Nanobody design against a Lokiarchaeota arrestin-like domain

The surface this nanobody covers consists of two strands of the target, the isoleucine- and phenylalanine-bearing loop between them, and a neighboring patch where more strand residues meet a serine-rich loop. The target is an arrestin-like N-terminal domain-containing protein from a Candidatus Lokiarchaeota archaeon, possibly just one domain of it. All structures and effects described here come from a prediction model, and real binding may differ.

Target sequence: MPNIYIKYTISNQKIIYNPGDIISGTFSLENRENQDQKLKKVEIKYVEFYYALQRIIFKHVWNPIMNTLKHRVVDKKRIIKAGETLEYAFKFKLPSTWKVKNSRKIKDWKLILCFFEKTGLVSSTGIDGNGVYEVPAVKKS

Starting nanobody: DVQLVESGGGLVQPGGSLRLSCAASESIFMFFHMAWYRQGPGEQRELVAVILNDGTTEYADSVKGRFTISRDNAKNMVYLLMSNLRPEDTAVYYCNRVDSTPWGQGTQVTVSS

Co-folded model of the target and the binder:
């Protein structure tokens, strides 16, 4: 597994976002390995996440569900040198509508902007998982 | 899209052992409950074992005591150690997030003398 660290900054971060709003900012990929690595892909994914109450074998569990709603490839086929940090500016338009999921069998519904890098067979939100931004999205039904 | 690649299947004699592997294409793997399923000839796909994101495991009665599910979140891997194999364990084995699609190609396990 490659040691790529991801950080992000949201420009003019809003207290709450509405459908159709634009989220902008920067994110960075830092190669902390002592060797160069090939970035096959760098992408941003906008996902919904929630727990669904489901029966598995003989008990009920809260099953995490993640659905990708929109994504954008921001770079591909790039060499990231040992110790190098790459920085990307972004603007991401939120969907013009969204359906909030709220029922007794669903909890913790949220929208997340994920920053992914792919150096090998596995896409990652960074070695420590920090490439995720929970969007404070309006949740009126 | 998360892709799952199963491997480690093969032909084995009754009483033998196999270790199946499942590689996930995204590192968000650690957030999900993962499972092994199997589909025998002419049968519906059935749940064999589940490992929750907290490491808790559950097994179908038909494999309890013989199969062990495990996960390595750092490597984005799920494993199924199958011991004391029987002819009725013959199936294509699939790995997936619990209650999720799509399915990979699976890995064939054949138990015969």
């Amino acid at each position: 597994m490659p040691n790529i660290y991801i950080k992000y900054t949201i420009s003019n971060q809003k207290i709450i976002y509405n459908p159709g709003d634009i989220i902008s900012g920067t994110f960075s990929l830092e190669n902390r390995e002592n060797q160069d690595q090939k970035l096959k892909k760098v992408e941003i994914k906008y996902v919904e996440f929630y727990y669904a109450l489901q029966r598995i074998i003989f008990k009920h569990v809260w099953n995490p569900i993640m659905n990708t709603l929109k994504h954008r490839v921001v770079d591909k086929k790039r060499i990231i040198k040992a110790g190098e940090t790459l920085e990307y500016a972004f603007k991401f338009k939120l969907p013009s509508t969204w359906k909030v999921k709220n029922s007794r069998k669903i909890k913790d519904w949220k929208l997340i902007l994920c920053f992914f890098e792919k150096t090998g067979l596995v896409s990652s939100t960074g070695i420590d998982g920090n490439g995720v931004y929970e969007v404070p999205a309006v949740k009126k039904s | 899209d998360v892709q799952l690649v199963e491997s480690g299947g093969g032909l084995v004699q009754p009483g033998g052992s196999l270790r199946l592997s499942c590689a996930a294409s995204e590192s968000i793997f650690m957030f999900f409950h993962m499972a092994w399923y199997r589909q025998g000839p002419g049968e519906q796909r059935e749940l064999v074992a589940v490992i929750l994101n907290d490491g808790t495991t559950e097994y179908a009665d038909s494999v309890k005591g013989r199969f062990t599910i495990s996960r390595d979140n750092a490597k984005n891997m799920v494993y199924l150690l199958m011991s004391n194999l029987r002819p009725e364990d013959t199936a294509v084995y699939y790995c997936n997030r619990v209650d999720s699609t799509p399915w990979g190609q699976g890995t064939q396990v054949t138990v015969s003398s």

Residues are numbered sequentially along each chain, with no antibody numbering scheme. Mutations are always in the binder, and each design is built from and compared with the best so far, called the working design.

The first design carries E26W in CDR1, where Glu26 forms a salt bridge with target Lys45 and lies against target Phe116. With E26W applied, binding is predicted to be greatly reduced. The model cannot place the variant reliably, so its contacts are unknown. The large, rigid indole may not fit here, and the charge pair is necessarily lost.

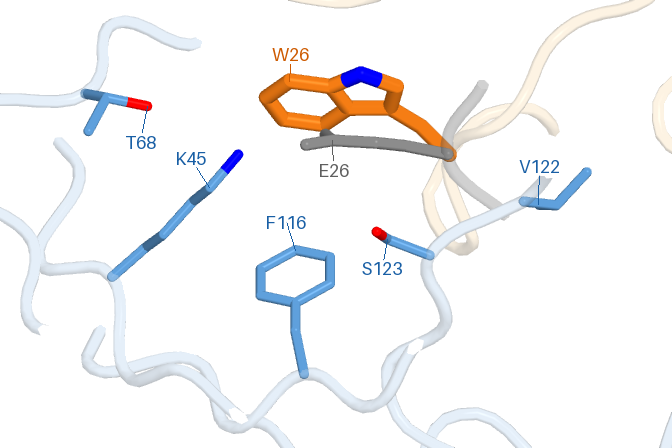
E26W, overlaid on the earlier design's pose near target Lys45 and Phe116, with the old side chain gray, the new one orange and target residues blue. Here and below, any dashes link polar atoms that lie close in one sampled model; some don't hold up in repeat predictions, and the text doesn't count them.

The next design combines E58I in CDR2 with D99N in CDR3. Glu58 touches target Phe58 and pairs with target Lys59, while Asp99 hydrogen-bonds to target Gln54. If both mutations were made, binding would probably improve. Ile58 rests against target Ile57 and Lys59, and Asn99 keeps the Gln54 bond. A nonpolar side chain may suit this greasy loop better than an exposed salt bridge, although either mutation could be responsible. Both enter the working design.

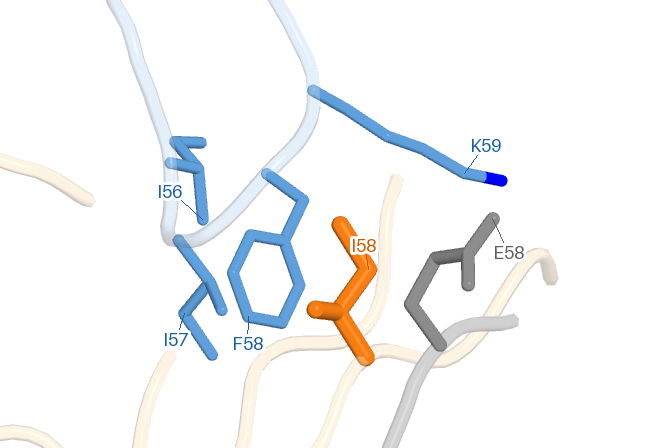
E58I beside target Ile56, Ile57, Phe58 and Lys59.

T56R in CDR2 comes with R97F in CDR3. Thr56 only grazes target Lys59, and Arg97 only grazes target Met66. Engineered into the working design, the pair loosens predicted binding. Arg56 brings a positive charge close to Lys59, and Phe97 finds no lasting partner, though binder Phe32 gains contact with target Ile65. Repulsion is a plausible cause, but the mutations are not separated.

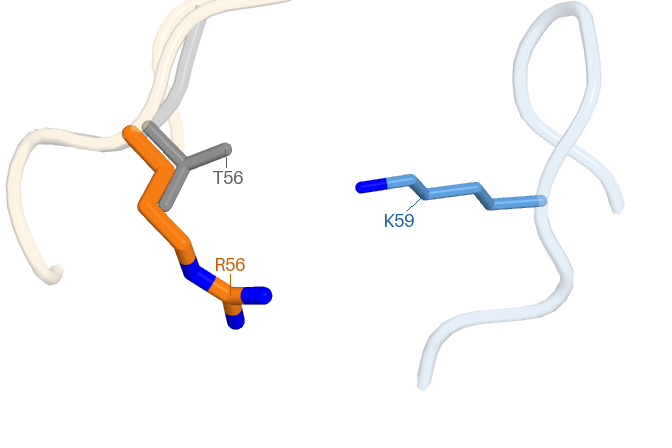
T56R beside target Lys59.

S27T and N99Y alter CDR1 and CDR3. Ser27 touches target Ser124 and makes a backbone hydrogen bond with target Ser123, while Asn99 bonds to target Gln54. Predicted affinity after these mutations is about unchanged. Thr27 keeps the serine's contacts and adds target Val122. Tyr99 lies along target Gln54 and Arg55 and bonds to the Arg55 backbone instead. Trading one hydrogen bond for another may leave little net gain, and neither mutation is kept.

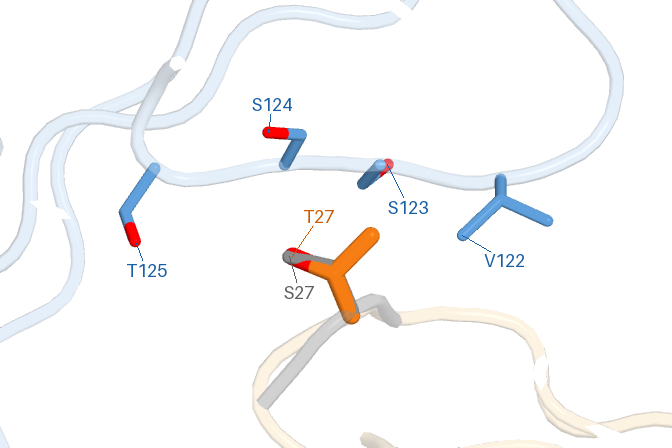
S27T beside target Val122, Ser123, Ser124 and Thr125.

F32I replaces a CDR1 ring that sits against target Pro64 and Met66. The computed binding call is much weaker than for the working design. Ile32 still reaches both residues, but the contacts earlier in CDR1 rearrange. Binder Ser25 loses its backbone bond to target Ser123, Glu26 leaves target Lys45 and Phe116 for Met66, and Ser27 picks up target Phe116 and Thr125. A branched side chain probably cannot reproduce the flat ring's fit.

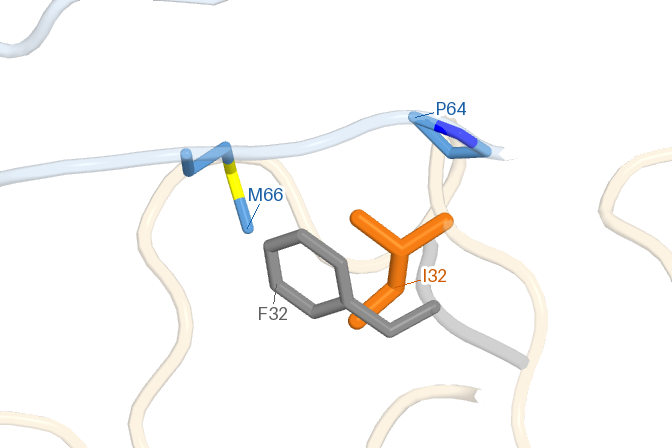
F32I beside target Pro64 and Met66.

F32W changes the same ring over target Pro64 and Met66. This variant should bind less tightly than the working design. Trp32 makes only slight contact with either residue, suggesting that size and shape matter here as well as aromatic character.

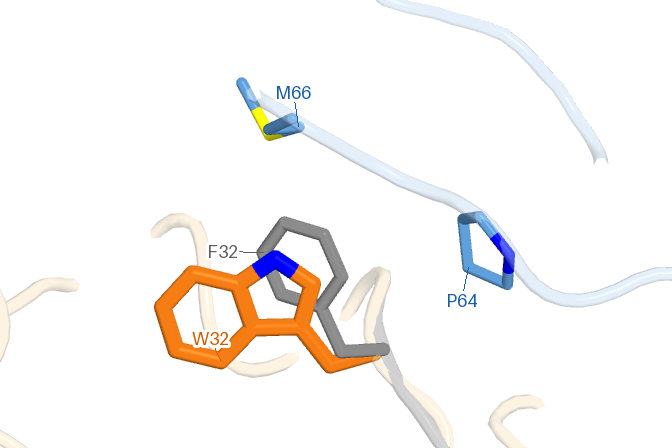
F32W beside target Pro64 and Met66.

H33Y changes the neighboring CDR1 residue, which hydrogen-bonds to the backbone of target Trp62 and touches target Asn63 and Pro64. With H33Y applied, binding is presumably reduced. Tyr33 keeps the bond and spreads across target Val61 through Pro64, and binder Ile28 gains target Phe116. However, binder Phe32 loses Pro64, so the longer side chain may crowd its neighbor out of a useful position.

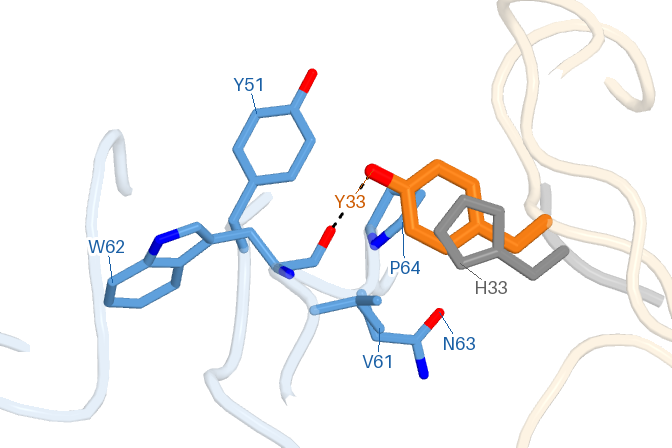
H33Y beside target Val61, Trp62, Asn63 and Pro64.

Another design joins I28Q in CDR1 with R97F. Ile28 leans on target Met66, which Arg97 merely brushes. If these mutations were made, binding would probably be compromised. Neither new side chain holds a contact, and binder Ser25 and Glu26 lose their links to target Ser123, Lys45 and Phe116. A polar amide is likely a poor partner for methionine, but R97F, never tested alone, may contribute.

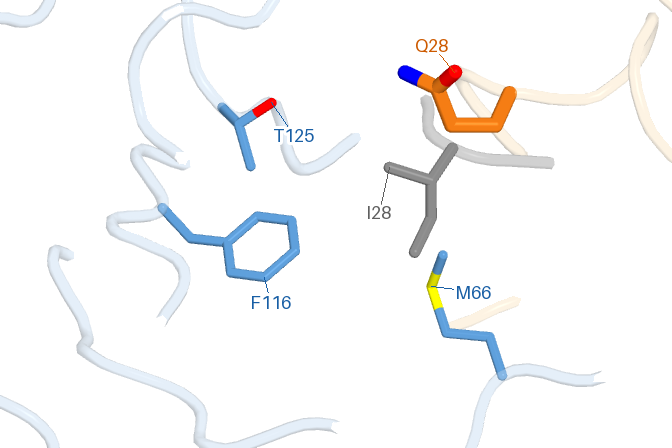
I28Q beside target Met66, Phe116 and Thr125.

V50L in CDR2 and V98F in CDR3 enlarge two valines that meet target Ile56. Val98 also touches target Asn63 and bonds to it through the binder backbone. Engineered into the working design, they loosen binding in the model. Both retain their contacts, and Phe98 adds target Val61. Yet binder Leu47 and Ile58 lose target Ile57, and Glu26 loses target Phe116. The added bulk may push the target's loop away.

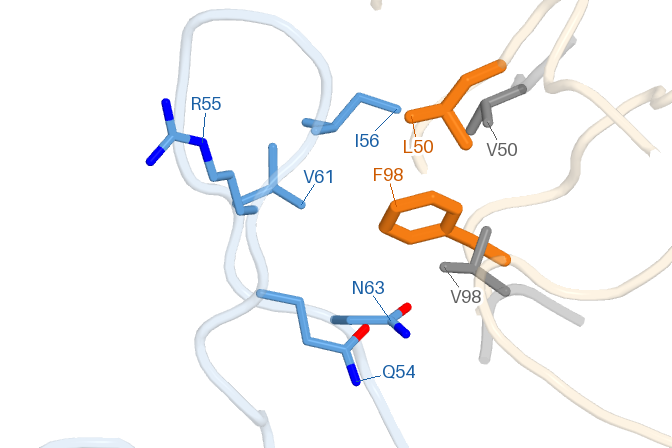
V98F and V50L beside target Ile56, Val61 and Asn63.

F32P returns to the ring that covers target Pro64 and Met66. Predicted affinity after F32P is sharply reduced, and no dependable binding pose emerges. Proline removes the aromatic surface and restricts the backbone, either of which could disrupt CDR1.

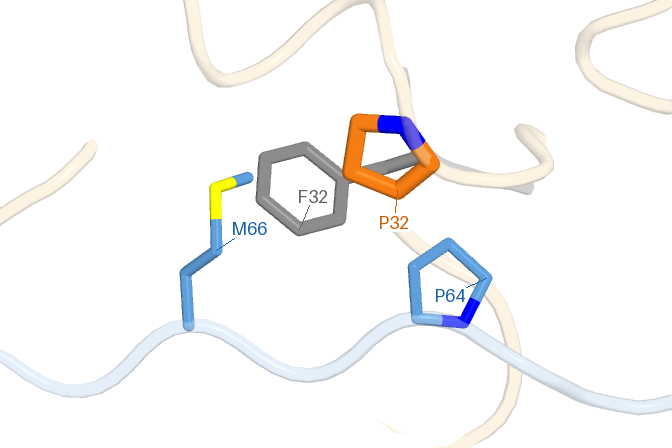
F32P beside target Pro64 and Met66.

Y59W in CDR2 accompanies N99G. Tyr59 just reaches target Ile57, and Asn99 bonds to target Gln54. The computed call is essentially unchanged from the working design. Trp59 remains peripheral, Gly99 gives up Gln54 and only skims target Asn63, and binder Ile28 gains target Phe116. The Gln54 bond therefore looks dispensable, unless the other changes compensate. Neither mutation is kept.

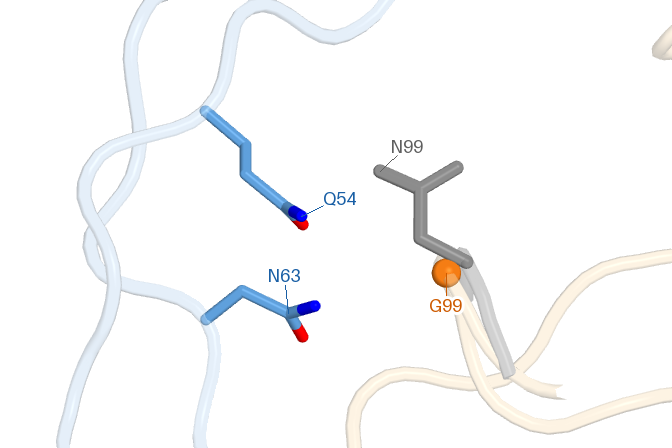
N99G beside target Gln54 and Asn63.

S27T next appears alone, at the serine that touches target Ser124 and shares a backbone bond with target Ser123. The variant should bind about as well as the working design. Thr27 keeps both contacts, as expected for a similar side chain and a bond between main chains. This suggests that N99Y was also roughly neutral. Ser27 stays.

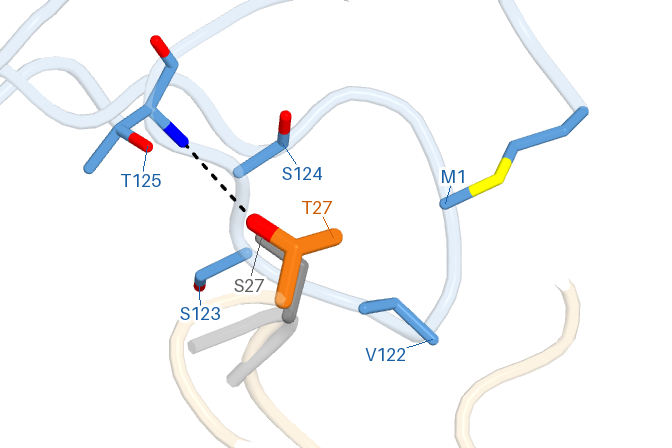
S27T beside target Ser123 and Ser124.

I28F changes the CDR1 isoleucine that leans on target Met66. With I28F applied, binding is presumably enhanced. Phe28 spans target Met66, Phe116 and Thr125, while binder Ser27 now touches Phe116 and bonds to the target's Ser123 backbone. Binder Ser25 loses its backbone bond, and Glu26 loses Lys45 and Phe116. Fuller coverage of the nonpolar patch apparently outweighs these losses, and Phe28 joins the working design.

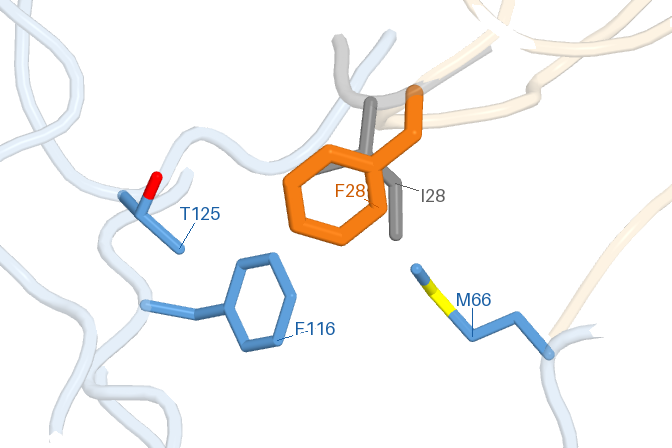
I28F beside target Met66, Phe116 and Thr125.

S27D is paired with Y59R. Ser27 has its contacts with target Phe116 and Ser123, while Tyr59 lies at the fringe of target Ile57 and Phe58. If both were made, binding would probably suffer. Asp27 stays against Phe116 and forms a salt bridge with target Lys45, but loses the Ser123 bond. Arg59 remains at the fringe. The new charge pair may not repay the lost bond and the cost of shedding water, though Y59R could share the blame.

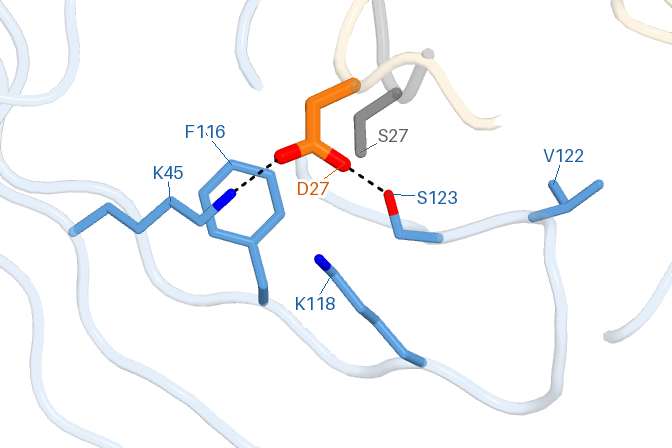
S27D beside target Lys45, Phe116 and Ser123.

I58M alters the CDR2 residue now nestled against target Ile57, Phe58 and Lys59. Engineered into the working design, it roughly preserves predicted binding. Met58 touches target Ile56 and Lys59, apparently exchanging one set of nonpolar contacts for a comparable one. Ile58 stays.

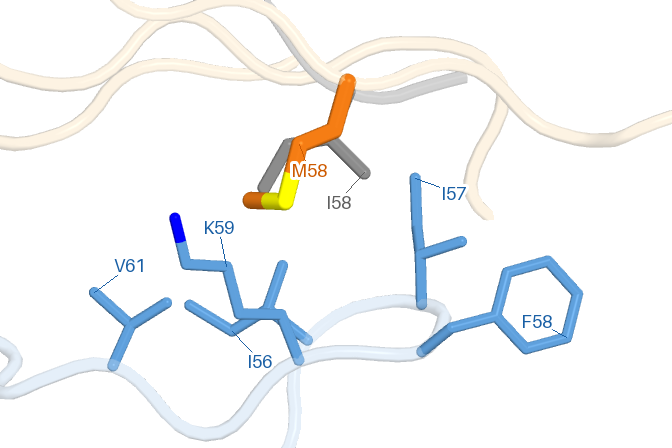
I58M beside target Ile56, Ile57, Phe58 and Lys59.

E26M changes a glutamate that, since I28F, only grazes target Val122. Predicted affinity after E26M is improved. Met26 touches Val122 just as lightly, so the contacts do not explain the gain. Removing a charge that no longer has a partner may help, and flexible methionine may fit where tryptophan did not, although that test used a different background. Met26 is kept.

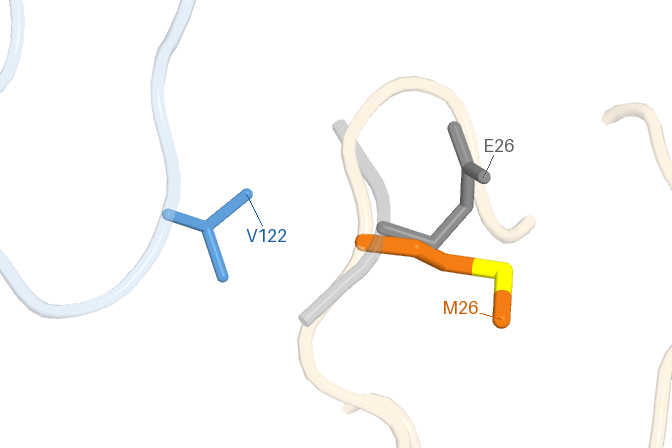
E26M beside target Val122.

This last working design is the best overall. It carries E26M, I28F, E58I and D99N, has a confidently modelled interface, and is predicted to bind far better than the starting nanobody.

Final nanobody: DVQLVESGGGLVQPGGSLRLSCAASMSFFMFFHMAWYRQGPGEQRELVAVILNDGTTIYADSVKGRFTISRDNAKNMVYLLMSNLRPEDTAVYYCNRVNSTPWGQGTQVTVSS

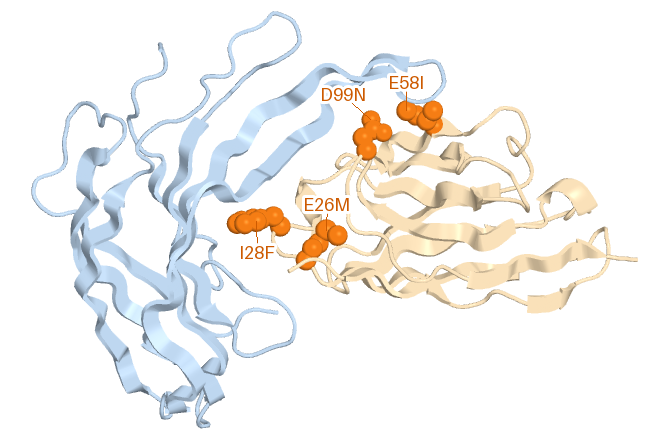
The final complex, with the target pale blue, the binder pale orange and the side chains that differ from the start shown as orange spheres.

The predictions favor closely fitted nonpolar contacts on this target. In CDR1, they favor phenylalanine at binder position 28 against target Met66 and Phe116, and at 32 against target Pro64 and Met66. His33 suits the target's Trp62 backbone, and a small hydroxyl residue at 27 suits target Ser123. Around target Ile56 through Val61, the favored binder residues are aliphatic: Leu47, Val50, Leu52, Val98, and isoleucine or methionine at 58. Position 99 appears tolerant, and methionine is preferred to glutamate at 26 once Phe28 is present.

The predictions argue against isoleucine, tryptophan or proline at 32, tryptophan at 26 and tyrosine at 33. On the less certain evidence of paired mutations, they also discourage enlarging 50 and 98 together, a polar residue at 28, aspartate at 27 and a positive charge near target Lys59. Salt bridges to the target's lysines appear optional, and extra contacts seem to offer little when they displace a well-fitted neighbor.